# Substitutions in a minibinder against a RelE/ParE family toxin

The target was a type II toxin-antitoxin system RelE/ParE family toxin from a Verrucomicrobiota bacterium.

Target sequence: MGLEIRLTKRAEEDLNEIFNYVAQDNPDAAERFAQRLLKRTEILRTFPNAGRTFRKRERIRRLVEGPILILYTVHLQARQVEIRRFWHGARGTPKGDDI

Starting binder sequence: MSLKKLYEKGNKLLEKYPSGKYYDDIAALEAALKALSGKASKEEAKEAIDKIKNKAAKKVFKEALKLAENGDAEVRKDIKELFAVFLDIFKQ

Co-folded model of the target and the binder:
Amino acid sequence: MGLEIRLTKRAEEDLNEIFNYVAQDNPDAAERFAQRLLKRTEILRTFPNAGRTFRKRERIRRLVEGPILILYTVHLQARQVEIRRFWHGARGTPKGDDI
Amino acid sequence: MSLKKLYEKGNKLLEKYPSGKYYDDIAALEAALKALSGKASKEEAKEAIDKIKNKAAKKVFKEALKLAENGDAEVRKDIKELFAVFLDIFKQ
Repeated sequence: MGLEIRLTKRAEEDLNEIFNYVAQDNPDAAERFAQRLLKRTEILRTFPNAGRTFRKRERIRRLVEGPILILYTVHLQARQVEIRRFWHGARGTPKGDDI
Repeated sequence: MSLKKLYEKGNKLLEKYPSGKYYDDIAALEAALKALSGKASKEEAKEAIDKIKNKAAKKVFKEALKLAENGDAEVRKDIKELFAVFLDIFKQ
């Protein structure tokens, strides 16, 4: 039995922003890319430690999918993985306030 | 070892395996996937796993291969997914 994946409101907004940016040129590619990002998070249900530690004190881990960093935390007592951001690497390294 | 326990050990391994060069681990995972798909022998997979320097990783992958050998089709599918996930992680 795996952990539940929950997106924060900000992560959902991030997905929308990424989708809209790509959809300007190619709506089908935007849909495929958004689905690819969501599918990437599914491995965290079984392997919450799959992402490398990004911020140890805040317990933030990251996965990489193309140019996107998927920033998340693991809440074992709640049996939940919380996706906090979909961050485009071109924006530089996310800071604590960005997560 | 059960599949649940294998997943727990795999997650613990990932926690302690944050960076480095995974060349032997990658080769072993590729050989294991090929063996479980009928494209390589089980002996080739076992030999590749034996070359892994990290003792915890070697143990996890050996137990995974043993579970797949002794399990039904659903177990083999689950172990293939485990090897694929680790391969993807180590290639990042």

All structures and binding effects described here were predicted by computation, and none was measured.

## L14Q

The substitution L14Q, in helix 1 of the binder, ranked far lower than the starting sequence. The leucine had rested against target F47 and N49, whereas the glutamine variant could not be placed on the target with confidence. A polar amide may have been a poor replacement for a hydrocarbon side chain at this spot. The starting design remained the parent sequence.

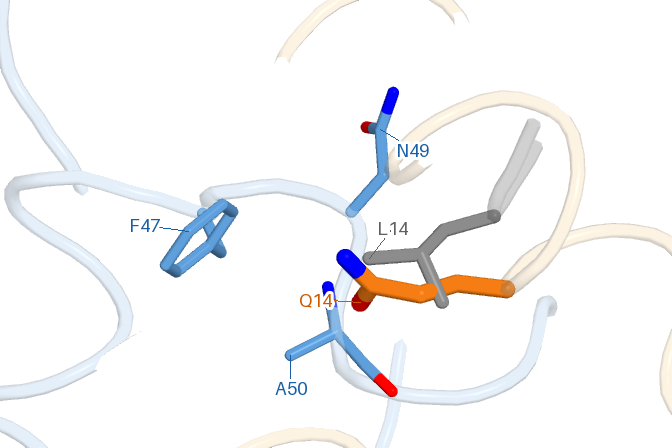
L14Q beside target F47, N49 and A50, with the old side chain in gray, the new one in orange and target residues in blue. In every panel, a dashed line is a polar contact in that particular model; the text follows the consensus of the predictions, so the two can differ.

## N11H and L82W

Together, N11H and L82W came out far behind in the prediction and were discarded. Binder N11 had hydrogen-bonded to the backbone of target T46 and N49 and touched F47 and P48, while binder L82 had met target F47 from helix 5. No reliable complex emerged for the variant. Either larger ring could have crowded this region, but their effects could not be separated.

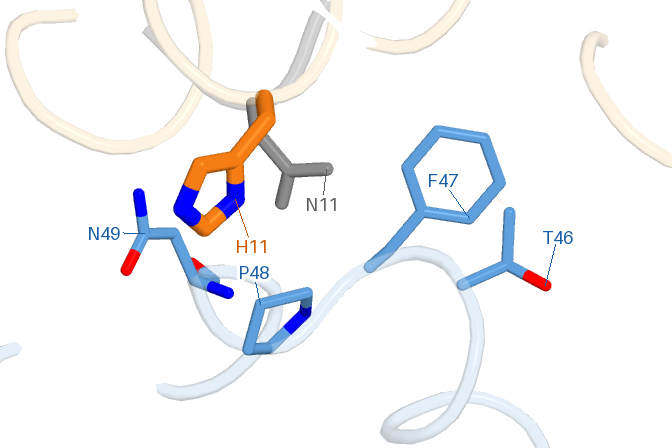
N11H superimposed on the parent pose, with target T46, F47, P48 and N49.

## N11D and L14F

The pair N11D and L14F was predicted to boost binding. Binder D11 lay against target F47, P48 and N49 and hydrogen-bonded to both the backbone and side chain of N49, giving up the bond to T46. Binder F14 kept the leucine's contacts and also reached target A50. Elsewhere, binder E15 came against target N49, and binder Q92 gained a hydrogen bond to the backbone of target V64.

A short hydrogen-bond acceptor and a broader nonpolar surface plausibly fitted this target loop well, although neither could be credited alone. Both substitutions entered the parent sequence.

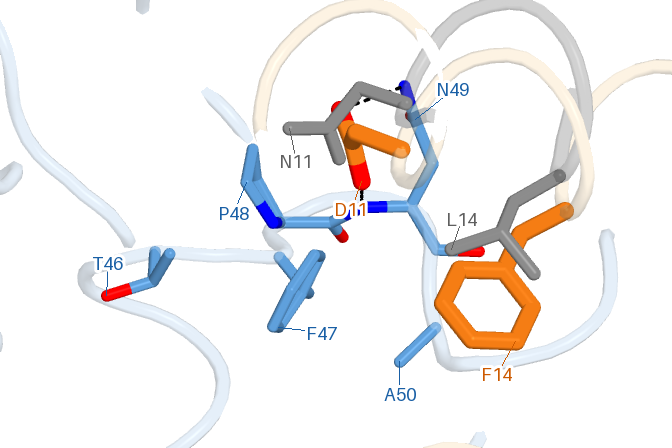
N11D and L14F with target T46, F47, P48, N49 and A50.

## L82R

L82R ranked lower than the new parent sequence and was not kept. The leucine had made a nonpolar contact with target F47, and with arginine the binder's placement became uncertain. The likely cost was bringing a charged group, which favors water, into a hydrophobic contact.

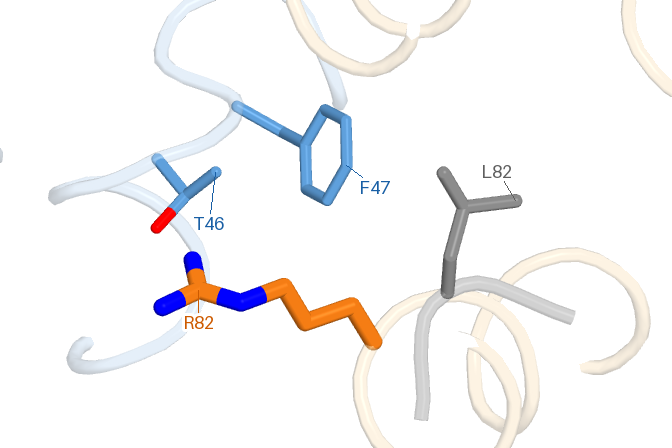
L82R overlaid on the parent pose near target T46 and F47.

## F14S

F14S was predicted to diminish binding sharply. The binder's phenyl ring had spanned target F47, N49 and A50, and the serine variant yielded no dependable pose. Serine was presumably too small and polar to cover that surface, so F14 stayed.

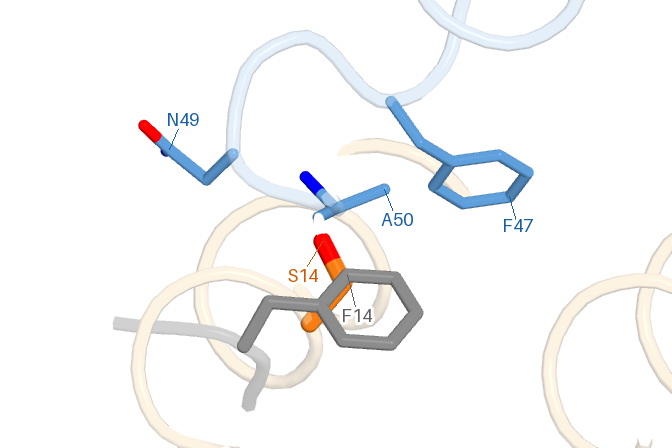
F14S placed on the parent pose, with target F47, N49 and A50.

## D11H

With D11H, the binder fell far behind in the prediction. The aspartate had fitted against target F47 and P48 while hydrogen-bonding to N49, but no trustworthy arrangement was found with histidine. This single substitution suggested that the site suited a compact polar group, as in aspartate or asparagine, better than an imidazole ring. The parent sequence kept D11.

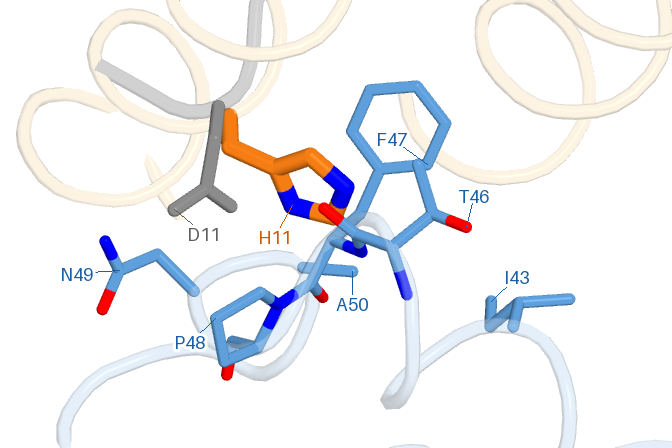
D11H superimposed on the parent pose, with target I43, T46, F47, P48, N49 and A50.

## Y17R

Y17R, in the loop after binder helix 1, came out ahead in the prediction. The tyrosine had only grazed target R52. Arginine lay against that residue and formed hydrogen bonds to the backbone of target N49, A50 and G51.

The substitution also placed a positive charge near target R52 and R61, which would ordinarily be unfavorable. Arginine's long reach and its ability to donate hydrogen bonds to backbone carbonyls apparently outweighed the repulsion. This variant became the parent sequence.

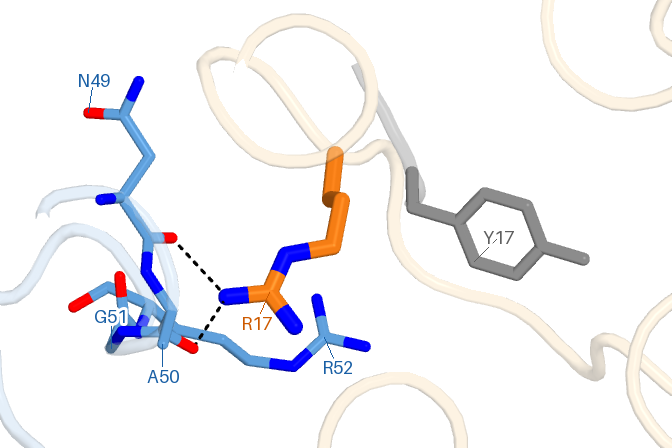
Y17R with target N49, A50, G51 and R52.

## F14Y

The F14Y variant ranked far lower and was dropped. In the current parent, binder F14 rested on target N49, and adding a hydroxyl to its ring left the model without a convincing complex. The hydroxyl may have lacked room or a hydrogen-bond partner. Together with the glutamine and serine results, this pointed to a preference for a fully nonpolar side chain.

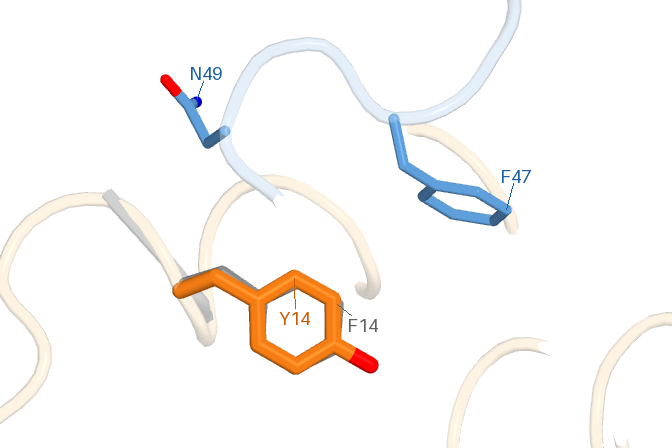
F14Y beside target F47 and N49.

## Y7K, L82F and V85I

Combining Y7K, L82F and V85I was predicted to boost binding. In helix 1, binder K7 retained the tyrosine's contacts with target T46 and F47 but not with M1. In helix 5, binder F82 still met target F47, and binder I85 still met target I43 and F47. Binder Y22 gained a hydrogen bond to target R52, while binder F86 largely withdrew from target F47.

The larger nonpolar residues at positions 82 and 85 may have filled the space around target F47 more closely, although no substitution was tested alone. All three were carried into the parent sequence.

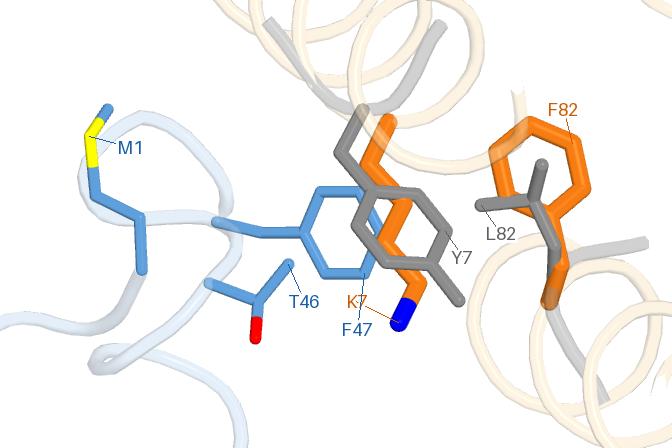
Y7K and L82F with target M1, T46 and F47.

## P18E

P18E put the binder far behind the parent sequence in the prediction. Both proline and glutamate at this loop position only brushed target R52, so direct contacts did not explain the result. However, binder Y22 lost its hydrogen bond to target R52, and binder Q92 no longer lay against target V64. Proline restricts backbone motion and may have held the loop in a useful shape. It was retained.

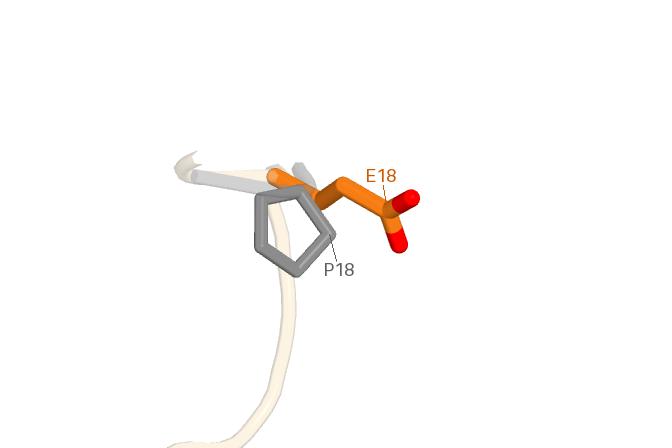
P18E, with no target residue near enough to be drawn.

## F86I

A large drop in rank followed F86I, which was rejected. The helix 5 phenylalanine had made only marginal contact with target F47, and isoleucine made no lasting contact with the target. Binder E15 gained a hydrogen bond to target N49, but binder K7 lost its contact with target F47 and binder Y22 its bond to target R52. The ring may have mattered indirectly, by supporting the residues that formed the interface.

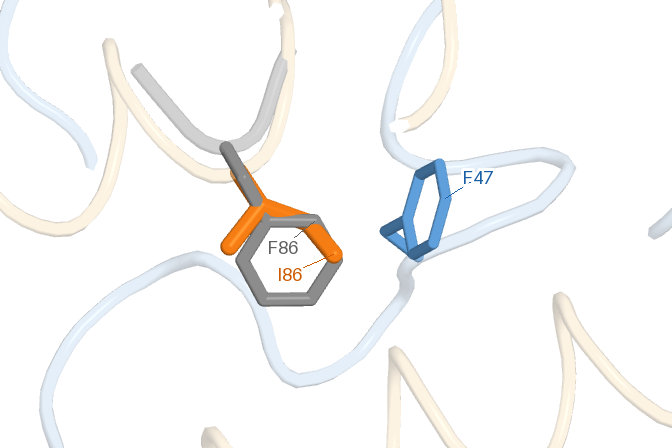
F86I near target F47.

## F14T

F14T was predicted to diminish binding greatly. Whereas phenylalanine had covered target F47, N49 and A50, threonine reached only N49. Binder D11 also lost its packing and hydrogen bonds with target N49, although binder F86 gained contact with target F47. A small polar residue at position 14 thus appeared to unsettle neighboring interactions as well as its own. The parent sequence was unchanged.

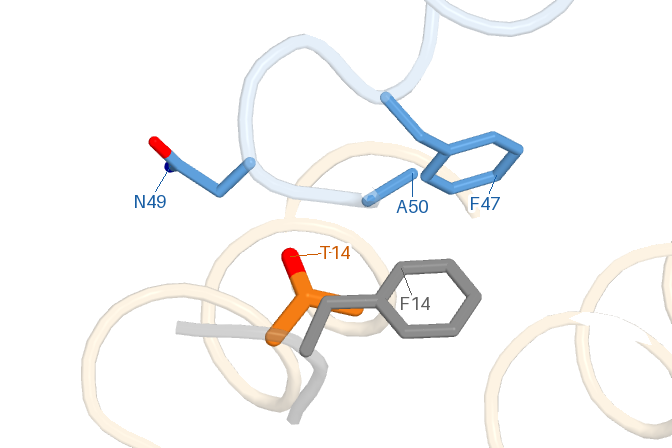
F14T with target F47, N49 and A50.

## K4R, Y22E and Q92E

The variant carrying K4R, Y22E and Q92E ranked far lower. Binder position 4 lost a faint contact with target M1, and position 22 lost its hydrogen bond to target R52. At the binder's C terminus, E92 formed a salt bridge with target R40 in place of the glutamine's packing and backbone hydrogen bond at target V64.

The binder also shifted on the target. The new charge pair evidently did not make up for these changes, but the loss could not be assigned to one substitution. None was adopted.

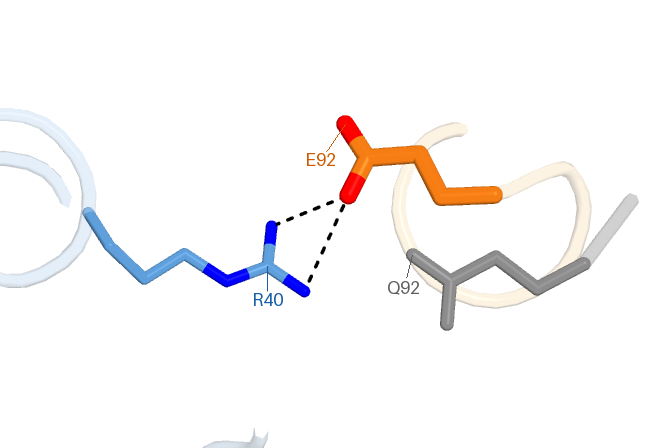
Q92E and target R40, with the parent binder superimposed on the new pose.

## L3I and K53E

L3I with K53E came out about level with the parent sequence in the prediction. Binder position 3, in helix 1, and position 53, in a loop, had no persistent contact with the target before or after substitution, consistent with the neutral outcome. The pair was not carried forward.

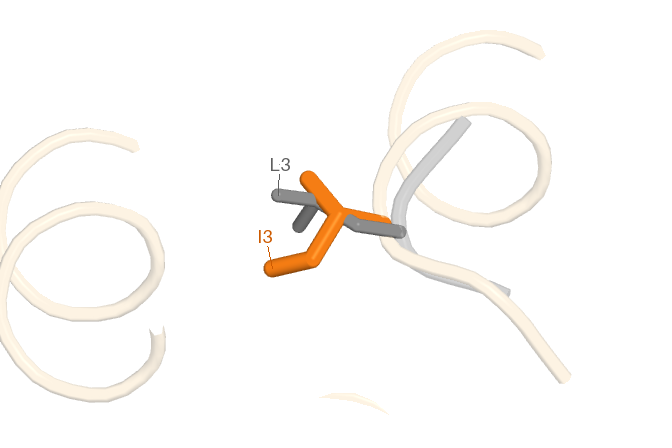
L3I, with no target residue close enough to appear.

## K46E, F86L and I89V

The combination of K46E, F86L and I89V ranked lower and was set aside. Binder position 46, in helix 3, had no stable target contact in either form. Binder L86 met target F47 more fully than phenylalanine had, and binder V89 preserved the contact with target A50.

Other changes appeared away from the substituted sites. The backbone of binder F14 and E15 gained hydrogen bonds to target R61, but F14 left target F47 and A50, and binder Y22 lost its bond to target R52. Smaller side chains in helix 5 may have altered how helix 1 was seated, though individual contributions were unresolved.

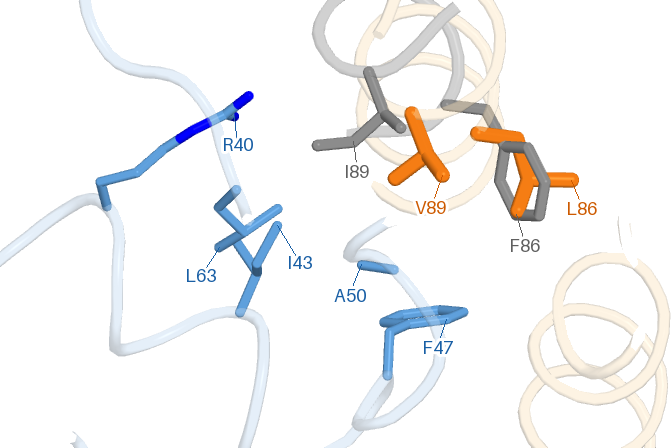
I89V and F86L with target R40, I43, F47, A50 and L63.

## L29A and K53E

L29A with K53E came out far behind in the prediction, and neither was kept. Neither binder position engaged the target steadily, yet binder Y22 lost its hydrogen bond to target R52, and binder R17 moved away from target R61. Because K53E had been tolerated alongside L3I, L29A was the likelier cause. Shortening this helix 2 leucine may have disturbed the binder's internal packing, which the interface contacts could not confirm.

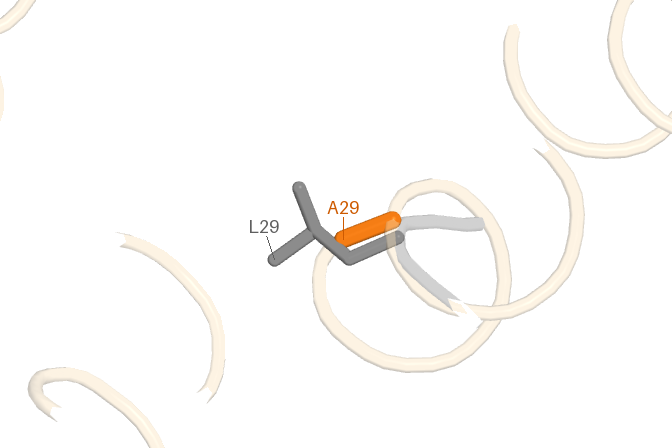
L29A, with no target residue within drawing range.

## K4R, E15D and R17Y

Introducing K4R, E15D and R17Y was predicted to diminish binding substantially. Binder R4 lacked the lysine's light contact with target M1, and binder D15 traded packing against target N49 for a salt bridge with target R61. Binder Y17 bonded to target R52 through its own backbone, but the arginine's hydrogen bonds to the backbone of target N49 and A50 were gone.

Reversing the favorable Y17R substitution probably contributed, although the other two changes may also have mattered. The parent sequence was retained.

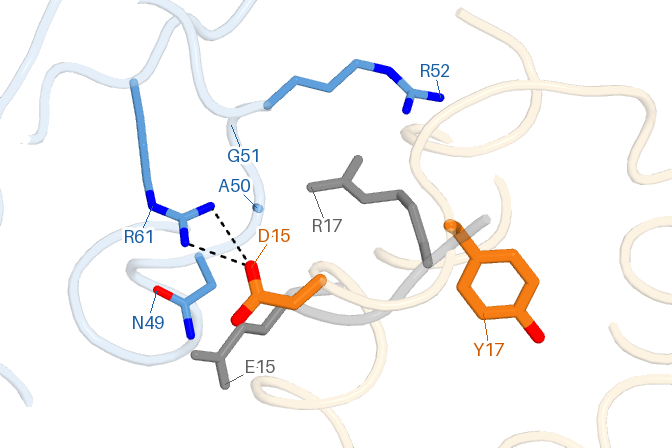
R17Y and E15D with target N49, A50, G51, R52 and R61.

## R17K

R17K ranked far lower than the parent sequence and was not adopted. Arginine had lain along target R52 and bonded to the backbone of target N49 and A50, whereas the lysine variant had no well-defined position on the target. Positive charge alone therefore seemed insufficient. Lysine's terminal amine probably could not reproduce the planar spread of hydrogen-bond donors in arginine's guanidinium group.

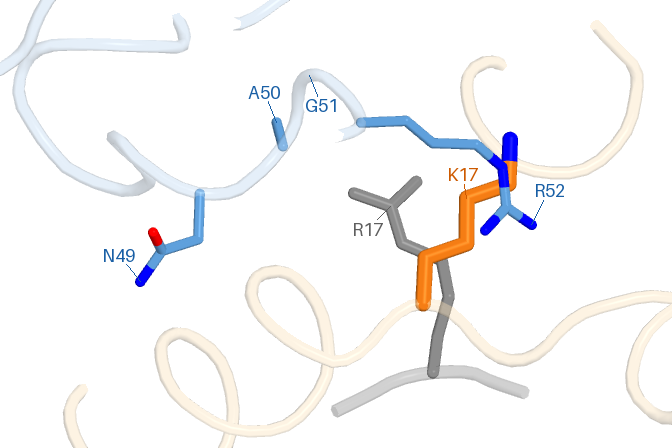
R17K overlaid on the parent pose, with target N49, A50, G51 and R52.

## R17T

The R17T variant fell far behind in the prediction. It gave no reliable complex in which to look for the arginine's contacts with target N49, A50 and R52. Threonine can donate a hydrogen bond but was presumably too short to reach the same backbone groups, and R17 was kept.

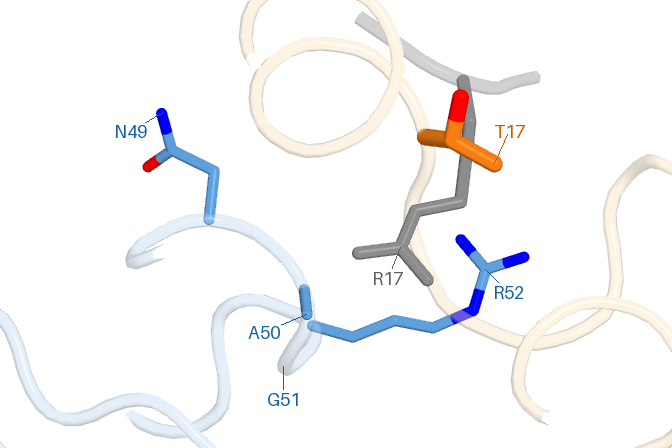
R17T placed on the parent pose, with target N49, A50, G51 and R52.

## Final design and predicted preferences of the target

The best design was the parent sequence established by Y7K, L82F and V85I, which also carried N11D, L14F and Y17R. It ranked far higher than the starting sequence, and its interface was predicted with confidence.

Final binder sequence: MSLKKLKEKGDKLFEKRPSGKYYDDIAALEAALKALSGKASKEEAKEAIDKIKNKAAKKVFKEALKLAENGDAEVRKDIKEFFAIFLDIFKQ

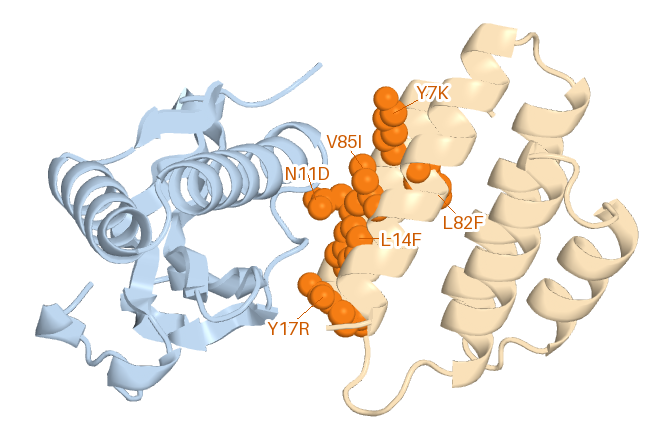
The whole final complex, with the target in pale blue, the binder in pale orange and side chains that differ from the start as orange spheres.

The predictions favored a binder that surrounded target F47 with nonpolar surface and supplied hydrogen bonds to the rest of that loop. In binder helix 1, they favored a compact hydrogen-bond acceptor at position 11, facing target N49, and a large, fully nonpolar residue at position 14, with aspartate and phenylalanine the best pair tried. At binder position 17, they favored arginine bonded to the backbone of target N49 and A50, despite the positive charges nearby.

In helix 5, the preferred design placed hydrophobic F82, I85 and I89 over target I43, F47 and A50, while binder K7 met target T46 and F47 from helix 1. Polar links completed the interface, joining binder Y22 to target R52, binder D88 to target R40 and binder Q92 to the backbone of target V64, although their separate contributions were not tested.

The predictions disfavored histidine at binder position 11, small or polar residues at 14 (including tyrosine), arginine at 82 and every replacement tried for R17. They also favored preserving binder P18, F86 and probably L29, which had little or no direct target contact but may have supported the binding surface. Variants that gained a salt bridge while giving up hydrogen bonds to the target backbone ranked far lower.